# Designing a nanobody against coatomer subunit zeta

The target is coatomer subunit zeta from flowering plants (Mesangiospermae), part of the COPI vesicle coat. The sequence used here may cover only one domain.

Target sequence: MLLAVLFANSEGNILVERFNGVPAEERLHWRSFLVKLGSENLKGVKNEELLVACHKSVYIVYTKLGDVSIYVVGKDEYDELSCK

Starting nanobody sequence: QVQLVETGGGLVQPGGSLRLSCTASGYTDKDSSDNWVRQAPGKGLEWLSGIYVKYGDEYYVDSVKGRFTISRDNAKNTLYLQMNSLQPDDTAVYFCARHQYLHDGIMIFYWGQGTQVTVSS

This is the structural model for those sequences.
């Protein structure tokens, strides 16, 4: 199940955000967490290279497209399958 | 499996306009983002604009807001970029790119061959 798609620029500003079924009070955490994750791990990554992280039973697939970072947050129907 | 083909590039004078097209062959998942990216001579890739296919939300980098308009014709599976008030520093190869989001943690990336835009007085 796709929970979120976010694009952030190199300064950490959110350019694109789409949440599906995520309460508004949780969205600030996701924005901050994802920007931090990308700033730490996407340095020097080429376009089309994908990184995967697991966080609290969700998977996060993220990459660069030019000078922006792209994050996709999803949840497997059986949460344990994607994070193991 | 999906091919993206850009057309509509060319030579234009400063202040002119062009409309770029990107036609996708193959299946389009609505959980996808279509994007325009450019690369000027000797420079890195610069993201310009994107559209989320399912909802039609449009996004722009600040430097092109008001000058460039992204749109999509879903029936023709074609992405457009209307570029107005073109200046010499808009000279670049323009690419369309697609990120297709699968709900099992897979993202598929498609990249076109590019179309040259030259703005010259």
């Amino acid at each position: 199940m796709l929970l979120a798609v976010l694009f952030a620029n190199s300064e950490g500003n959110i350019l694109v955000e789409r949440f599906n079924g995520v309460p508004a009070e949780e969205r600030l955490h996701w924005r901050s967490f994802l920007v931090k994750l990308g700033s730490e791990n996407l340095k020097g990554v080429k376009n089309e290279e994908l990184l995967v992280a697991c966080h609290k039973s969700v998977y996060i697939v993220y990459t660069k497209l030019g000078d922006v970072s792209i994050y996709v947050v999803g949840k497997d129907e059986y949460d344990e399958l994607s994070c193991k | 499996q999906v091919q993206l083909v850009e057309t509509g590039g060319g030579l234009v004078q400063p202040g002119g306009s062009l409309r770029l097209s990107c036609t996708a062959s193959g299946y389009t998942d609505k959980d996808s983002s279509d994007n325009w990216v450019r690369q000027a001579p000797g420079k890195g890739l610069e993201w310009l604009s994107g559209i989320y296919v399912k909802y039609g939300d449009e996004y722009y980098v600040d430097s092109v807001k008001g000058r460039f308009t992204i749109s999509r014709d879903n029936a023709k599976n074609t992405l457009y970029l209307q570029m107005n008030s073109l200046q010499p520093d808009d000279t670049a190869v323009y690419f369309c790119a697609r990120h297709q989001y699968l709900h099992d943690g897979i993202m598929i990336f498609y990249w076109g061959q590019g179309t040259q835009v030259t703005v010259s007085s």

The site lies mostly on the target's strands, where hydrophobic residues such as Phe7, Val16, Val61, Leu65 and Ile70 accompany the charged Arg18. Loops contribute the acidic Glu48 and Asp67. Numbering runs sequentially along each chain rather than following an antibody scheme, and CDR1 to CDR3 are the nanobody's variable loops. All structures and binding outcomes here are computed, not measured.

1. What happens when binder histidine 99, in CDR3, is changed to leucine? Result: Predicted binding is improved, and this variant becomes the running best. His99 lies against target Leu65 and Ile70, whereas Leu99 keeps only Ile70, and binder Asp31 eases away from target Leu2. The contacts do not explain the gain, though a compact nonpolar side chain may suit these hydrophobic surroundings.

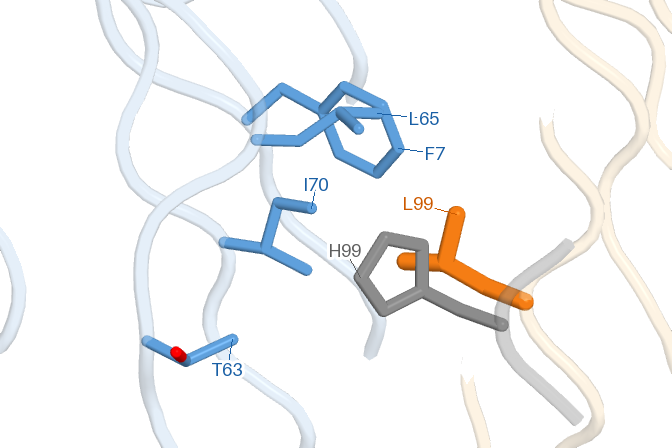
Histidine 99 to leucine, with the old side chain gray, the new one orange, and target Phe7, Thr63, Leu65 and Ile70 blue. Only one of the repeated predictions is pictured each time, with dashes for its possible hydrogen bonds; the text counts only contacts that most of the models share.

2. What follows from changing tyrosine 101 to alanine and aspartate 104 to glutamate in the binder's CDR3? Result: Predicted affinity is much lower, and neither change is kept. In the running best, Tyr101 touches target Leu2, Val5 and Val72, while Asp104 hydrogen-bonds to target Tyr59 near the target's like-charged Asp76. The variant cannot be placed reliably, so its contacts are unknown and neither change can be singled out.

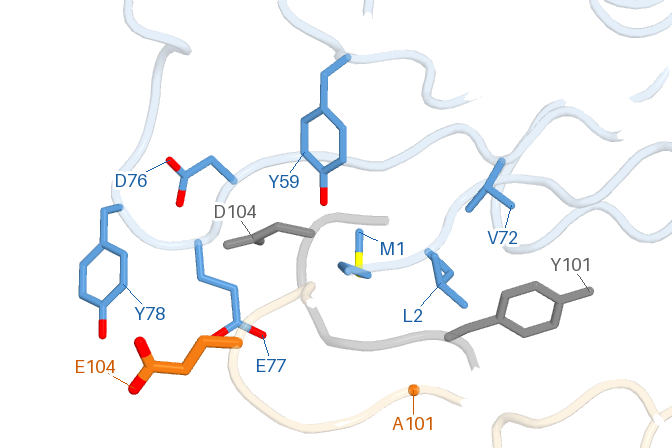
Tyrosine 101 to alanine and aspartate 104 to glutamate, overlaid on the earlier pose near target Leu2, Tyr59, Val72 and Asp76.

3. How does the binder fare with tyrosine 52 changed to tryptophan in CDR2 and leucine 99 to tryptophan in CDR3? Result: It comes out far behind in the prediction and is dropped. Trp52 keeps the tyrosine's contact with target Arg18 and adds Leu2 and Asn20. Trp99 only grazes target Phe7, Ile70 and Val72, and binder Leu45 and Trp47 lose their backbone hydrogen bonds to target Asp67. The combined bulk may shift the binder.

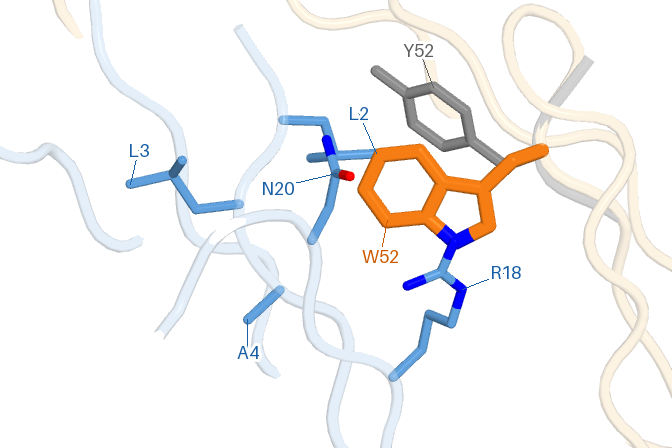
Tyrosine 52 to tryptophan near target Leu2, Arg18 and Asn20, with the old binder overlaid on the new pose.

4. What if the binder's CDR2 has tyrosine 55 changed to lysine and aspartate 57 to threonine? Result: The pair is computed to be strongly unfavorable, so the running best stands. Tyr55 rests against target Arg18, and Asp57 forms a salt bridge with it. No dependable arrangement emerges for the variant, but removing a negative charge while adding a positive one plausibly makes this loop a poorer partner for arginine.

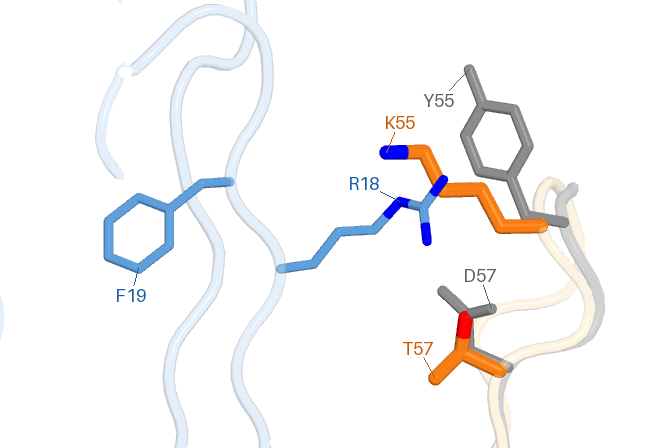
Tyrosine 55 to lysine and aspartate 57 to threonine, overlaid on the earlier pose beside target Arg18 and Phe19.

5. What does changing binder aspartate 31 to isoleucine do in CDR1? Result: It is predicted to diminish binding sharply and is not kept. Asp31 only brushes target Leu2, and the variant's position on the target is uncertain. So faint a contact does not explain so large a loss.

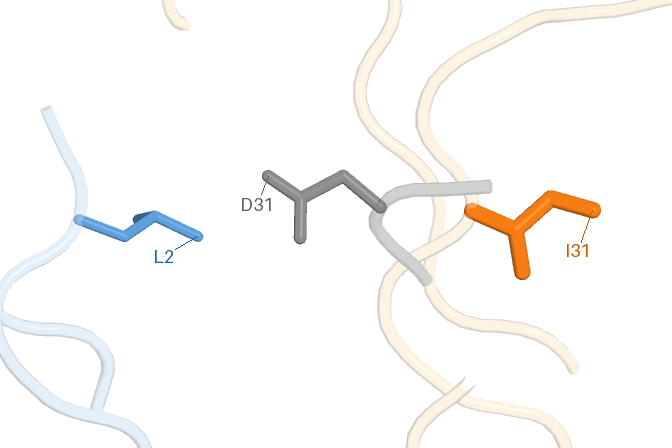
Aspartate 31 to isoleucine, overlaid on the earlier pose beside target Leu2.

6. How does changing binder tyrosine 59 to glutamate, in CDR2, turn out? Result: Predicted binding is greatly reduced, and the tyrosine stays. Its ring lies against target Val16, whereas the variant has no trustworthy placement. A flexible, charged side chain is probably a poor cover for that nonpolar spot.

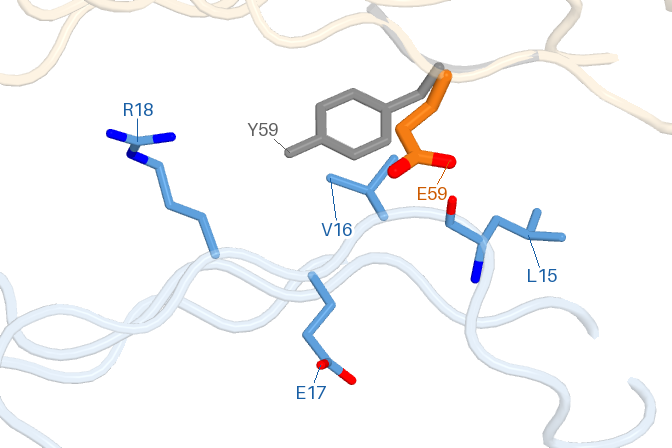
Binder tyrosine 59 to glutamate, overlaid on the earlier pose near target Leu15, Val16, Glu17 and Arg18.

7. What is the effect of changing binder leucine 102, in CDR3, to serine? Result: Predicted affinity is far lower, and the change is discarded. Leu102 has no persistent contact with the target, and the variant cannot be positioned with confidence. Contacts offer no explanation, though leucine might support the loop's shape.

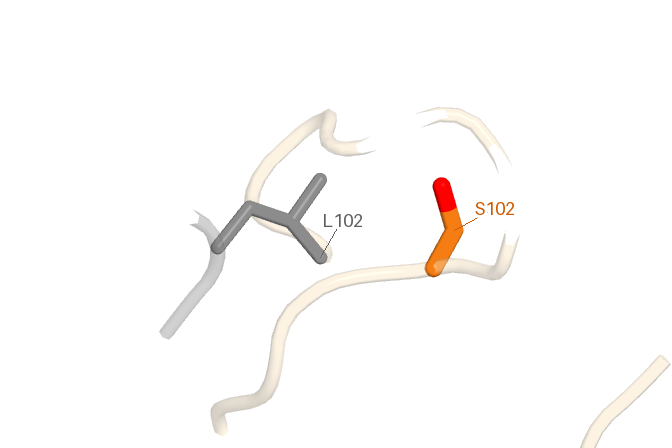
Leucine 102 to serine, overlaid on the earlier pose, with no target residue close enough to draw.

8. What if binder leucine 102 is changed to valine? Result: This is computed to be unfavorable, so leucine remains. Neither side chain touches the target consistently, yet binder Leu45 loses contact with target Gly66, and binder Phe109 with target Thr63. The effect seems indirect, and valine may cost less than serine because it is still hydrophobic.

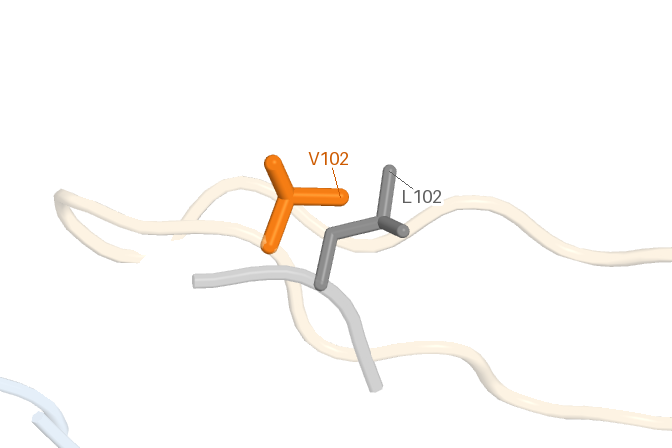
Leucine 102 to valine, with no target residue near enough to show.

9. What comes of changing binder serine 33 to methionine in CDR1 and isoleucine 106 to glycine in CDR3? Result: The pair is predicted to boost binding, and both changes join the running best. Neither original residue has a lasting target contact, but Met33 reaches target Phe7 and Val16, and Gly106 skims target Val61. Binder Leu99 gains target Phe7, and binder His103 forms a backbone hydrogen bond with target Met1, while some packing on target Leu65 and Gly66 disappears. Methionine covering a hydrophobic patch is a plausible reason, although the glycine may also contribute.

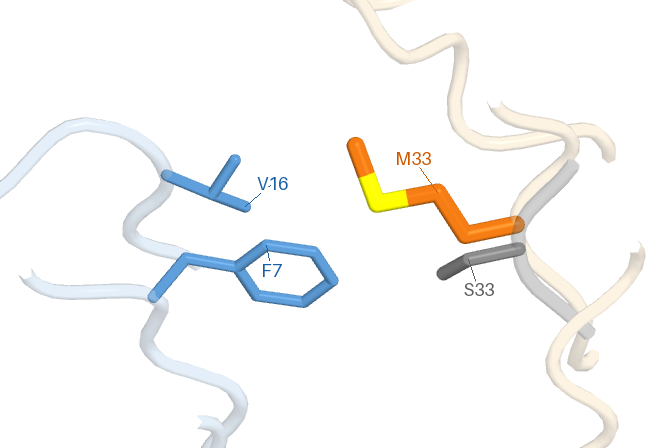
Serine 33 to methionine beside target Phe7 and Val16.

10. How does the binder respond to changing aspartate 104 to tyrosine? Result: Predicted binding is essentially unchanged, and Asp104 is retained. A backbone hydrogen bond to target Tyr59 gives way to packing against target Asp76, an exchange that may roughly balance.

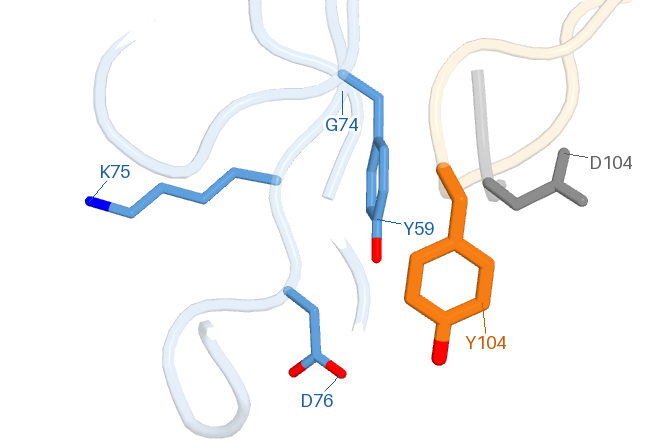
Aspartate 104 to tyrosine near target Tyr59, Gly74, Lys75 and Asp76.

11. What happens when binder aspartate 57 is changed to proline? Result: The variant comes out behind in the prediction and is set aside. The salt bridge with target Arg18 dwindles to a glancing contact, and CDR3 loses backbone hydrogen bonds to target Met1 and Tyr59. The missing charge is a likely cause, and proline's rigid backbone may add to it.

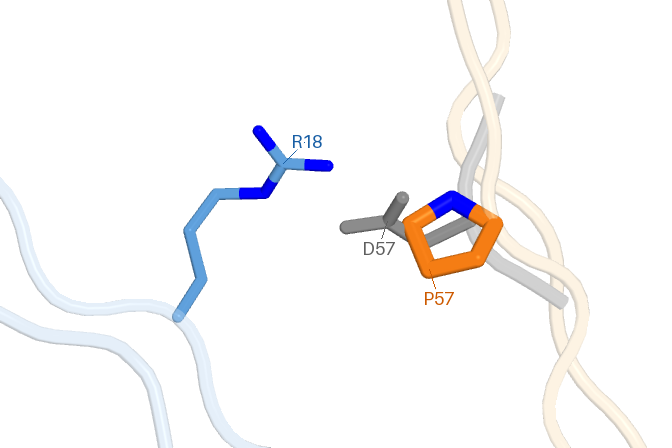
Aspartate 57 to proline beside target Arg18.

12. What about changing binder tyrosine 52 to isoleucine together with methionine 107, in CDR3, to valine? Result: Predicted affinity is much lower, and the running best holds. Ile52 still meets target Arg18. Met107 spans target Leu50, Val61, Tyr62, Thr63, Ile70 and Val72, but Val107 reaches only Val61 and Val72. The shorter side chain probably leaves this patch underfilled, though losing the ring at binder position 52 could matter too.

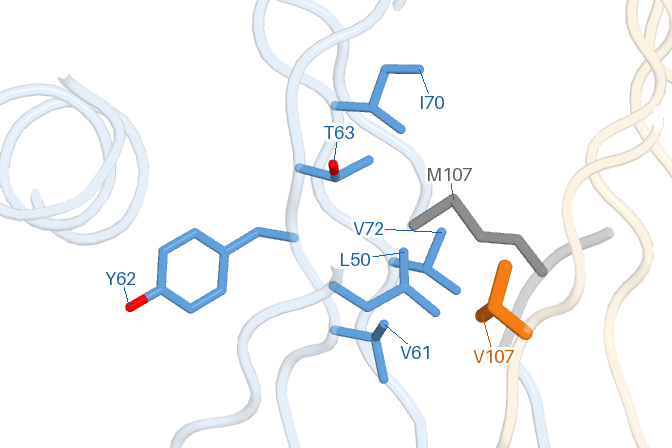
Methionine 107 to valine among target Leu50, Val61, Tyr62, Thr63, Ile70 and Val72.

13. What does changing binder tyrosine 59 to lysine do? Result: It is computed to be highly unfavorable and is not adopted. In the running best, this tyrosine touches target Val16 and hydrogen-bonds to the backbone of target Glu17, while the variant's binding geometry is uncertain. Since glutamate also fares badly here, losing the tyrosine seems more important than the sign of the new charge.

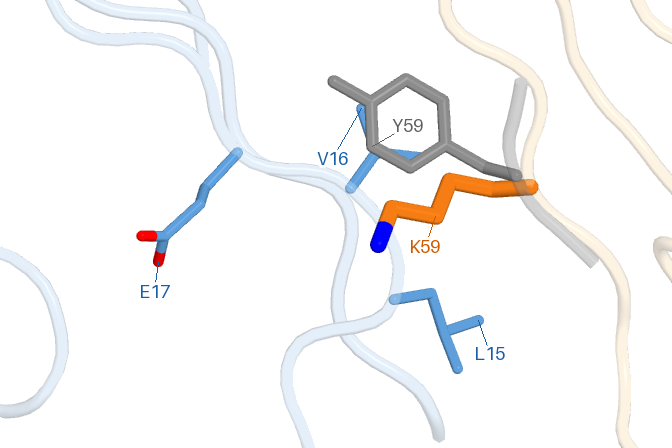
Binder tyrosine 59 to lysine near target Leu15, Val16 and Glu17.

14. How does the binder fare with tyrosine 101 changed to isoleucine and phenylalanine 109 to serine, both in CDR3? Result: Predicted binding is greatly reduced, and both changes are dropped. Ile101 keeps target Leu2 and Val72 but loses Val5. Phe109 lies across target Glu48, Thr63, Leu65 and Ile70, whereas Ser109 scarcely reaches Glu48. The larger loss of packing is at position 109, though this variant cannot separate the two effects.

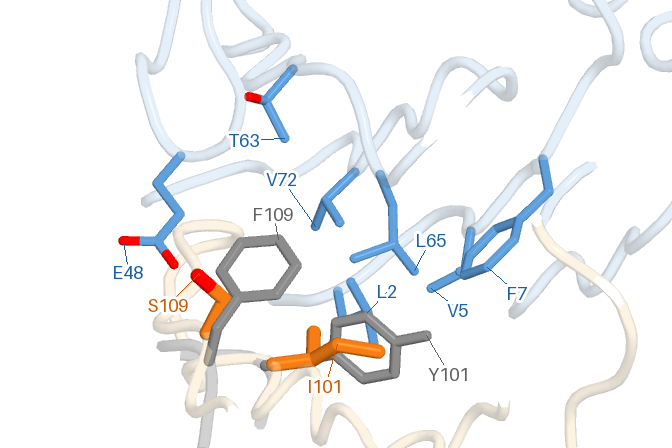
Tyrosine 101 to isoleucine and phenylalanine 109 to serine, with target Leu2, Val5, Glu48, Thr63, Leu65 and Val72.

15. What follows from changing binder tyrosine 52 to phenylalanine? Result: Predicted affinity is higher, making this the running best. The ring keeps target Arg18 and adds Val5 and Val16. Elsewhere, binder Met107 gains target Tyr71, and binder Leu99 loses target Ile70. Removing the hydroxyl probably lets the ring settle against the nonpolar valines.

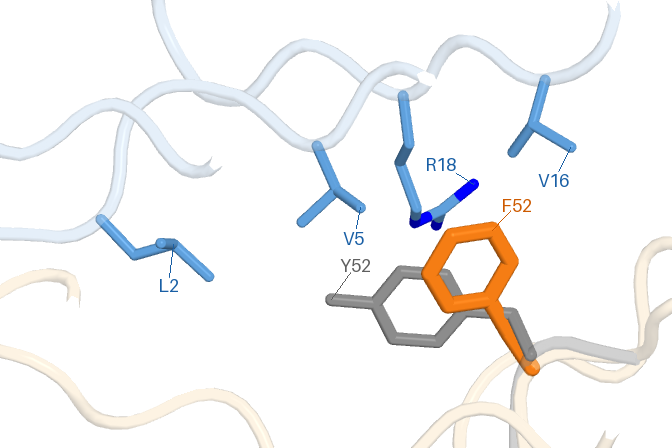
Tyrosine 52 to phenylalanine near target Leu2, Val5, Val16 and Arg18.

16. What is the effect of changing binder tyrosine 101 to serine? Result: Predicted binding is about unchanged, and Tyr101 stays. Serine gives up the contacts with target Leu2, Val5 and Val72 without stable replacements, so that packing apparently contributes little on balance. This casts suspicion on the accompanying changes in variants 2 and 14, although their backgrounds and replacements at position 101 differ.

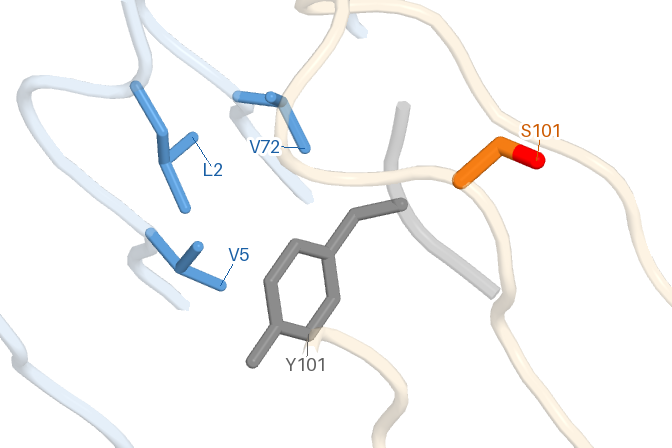
Tyrosine 101 to serine beside target Leu2, Val5 and Val72.

17. What if binder histidine 103 is changed to methionine and phenylalanine 109 to threonine? Result: The pair is predicted to diminish binding and is not kept. Met103 preserves the histidine's backbone hydrogen bond to target Tyr59. Thr109 retains target Glu48 but loses Thr63 and Ile70, even as binder Leu45 and Leu99 regain target Gly66 and Ile70, respectively. Together with variant 14, this suggests that the ring at position 109 matters, though it is never changed alone.

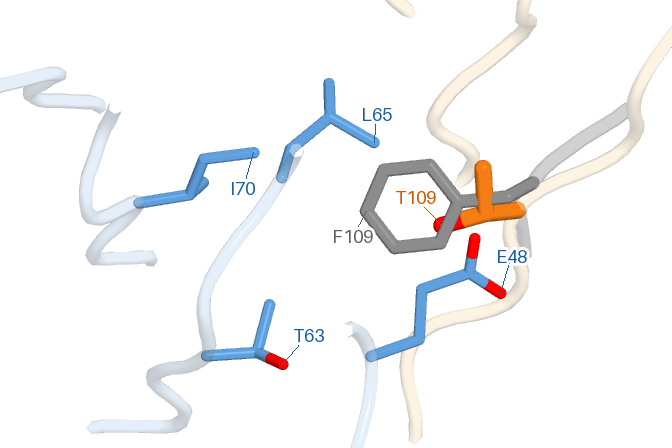
Phenylalanine 109 to threonine near target Glu48, Thr63, Leu65 and Ile70.

The overall best is variant 15, which combines serine 33 to methionine, tyrosine 52 to phenylalanine, histidine 99 to leucine and isoleucine 106 to glycine. It comes out far ahead of the starting design in the prediction, and its interface is modelled with confidence.

Final sequence: QVQLVETGGGLVQPGGSLRLSCTASGYTDKDSMDNWVRQAPGKGLEWLSGIFVKYGDEYYVDSVKGRFTISRDNAKNTLYLQMNSLQPDDTAVYFCARLQYLHDGGMIFYWGQGTQVTVSS

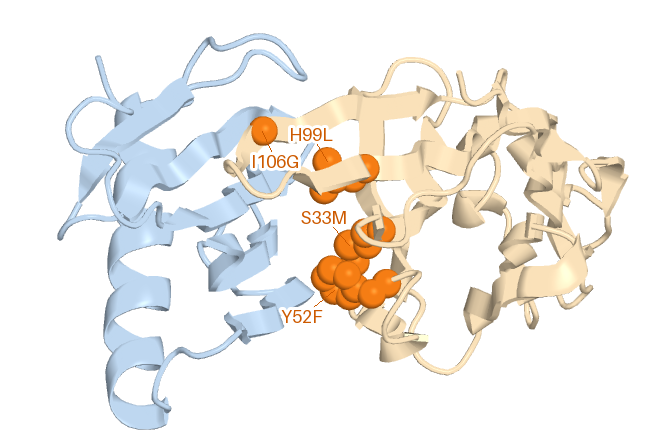
The final complex, with the target pale blue, the binder pale orange and side chains that differ from the start as orange spheres.

Against this target, the predictions favor well-fitted hydrophobic side chains across the strands. Single changes support binder Phe52, against target Val5, Val16 and Arg18, and binder Leu99, beside target Phe7. Paired changes suggest long methionines at binder positions 33 and 107, glycine at 106 and an aromatic ring at 109. The binder's framework adds Trp47, on target Phe7, Leu15, Val16 and Val68, and Trp111, on target Glu48 and Leu65, though neither is varied.

The predictions also favor keeping binder Asp57 as an acidic partner for target Arg18, with binder Tyr55 alongside, and binder Tyr59 against target Val16 and Glu17. Binder Asp31 and Leu102 appear worth preserving despite little direct contact, while positions 101 and 104 each tolerate a very different side chain. The binder changes the predictions disfavor include a charge at 59, loss of the acid at 57, tryptophans at both 52 and 99, and combinations that shrink 107 or 109.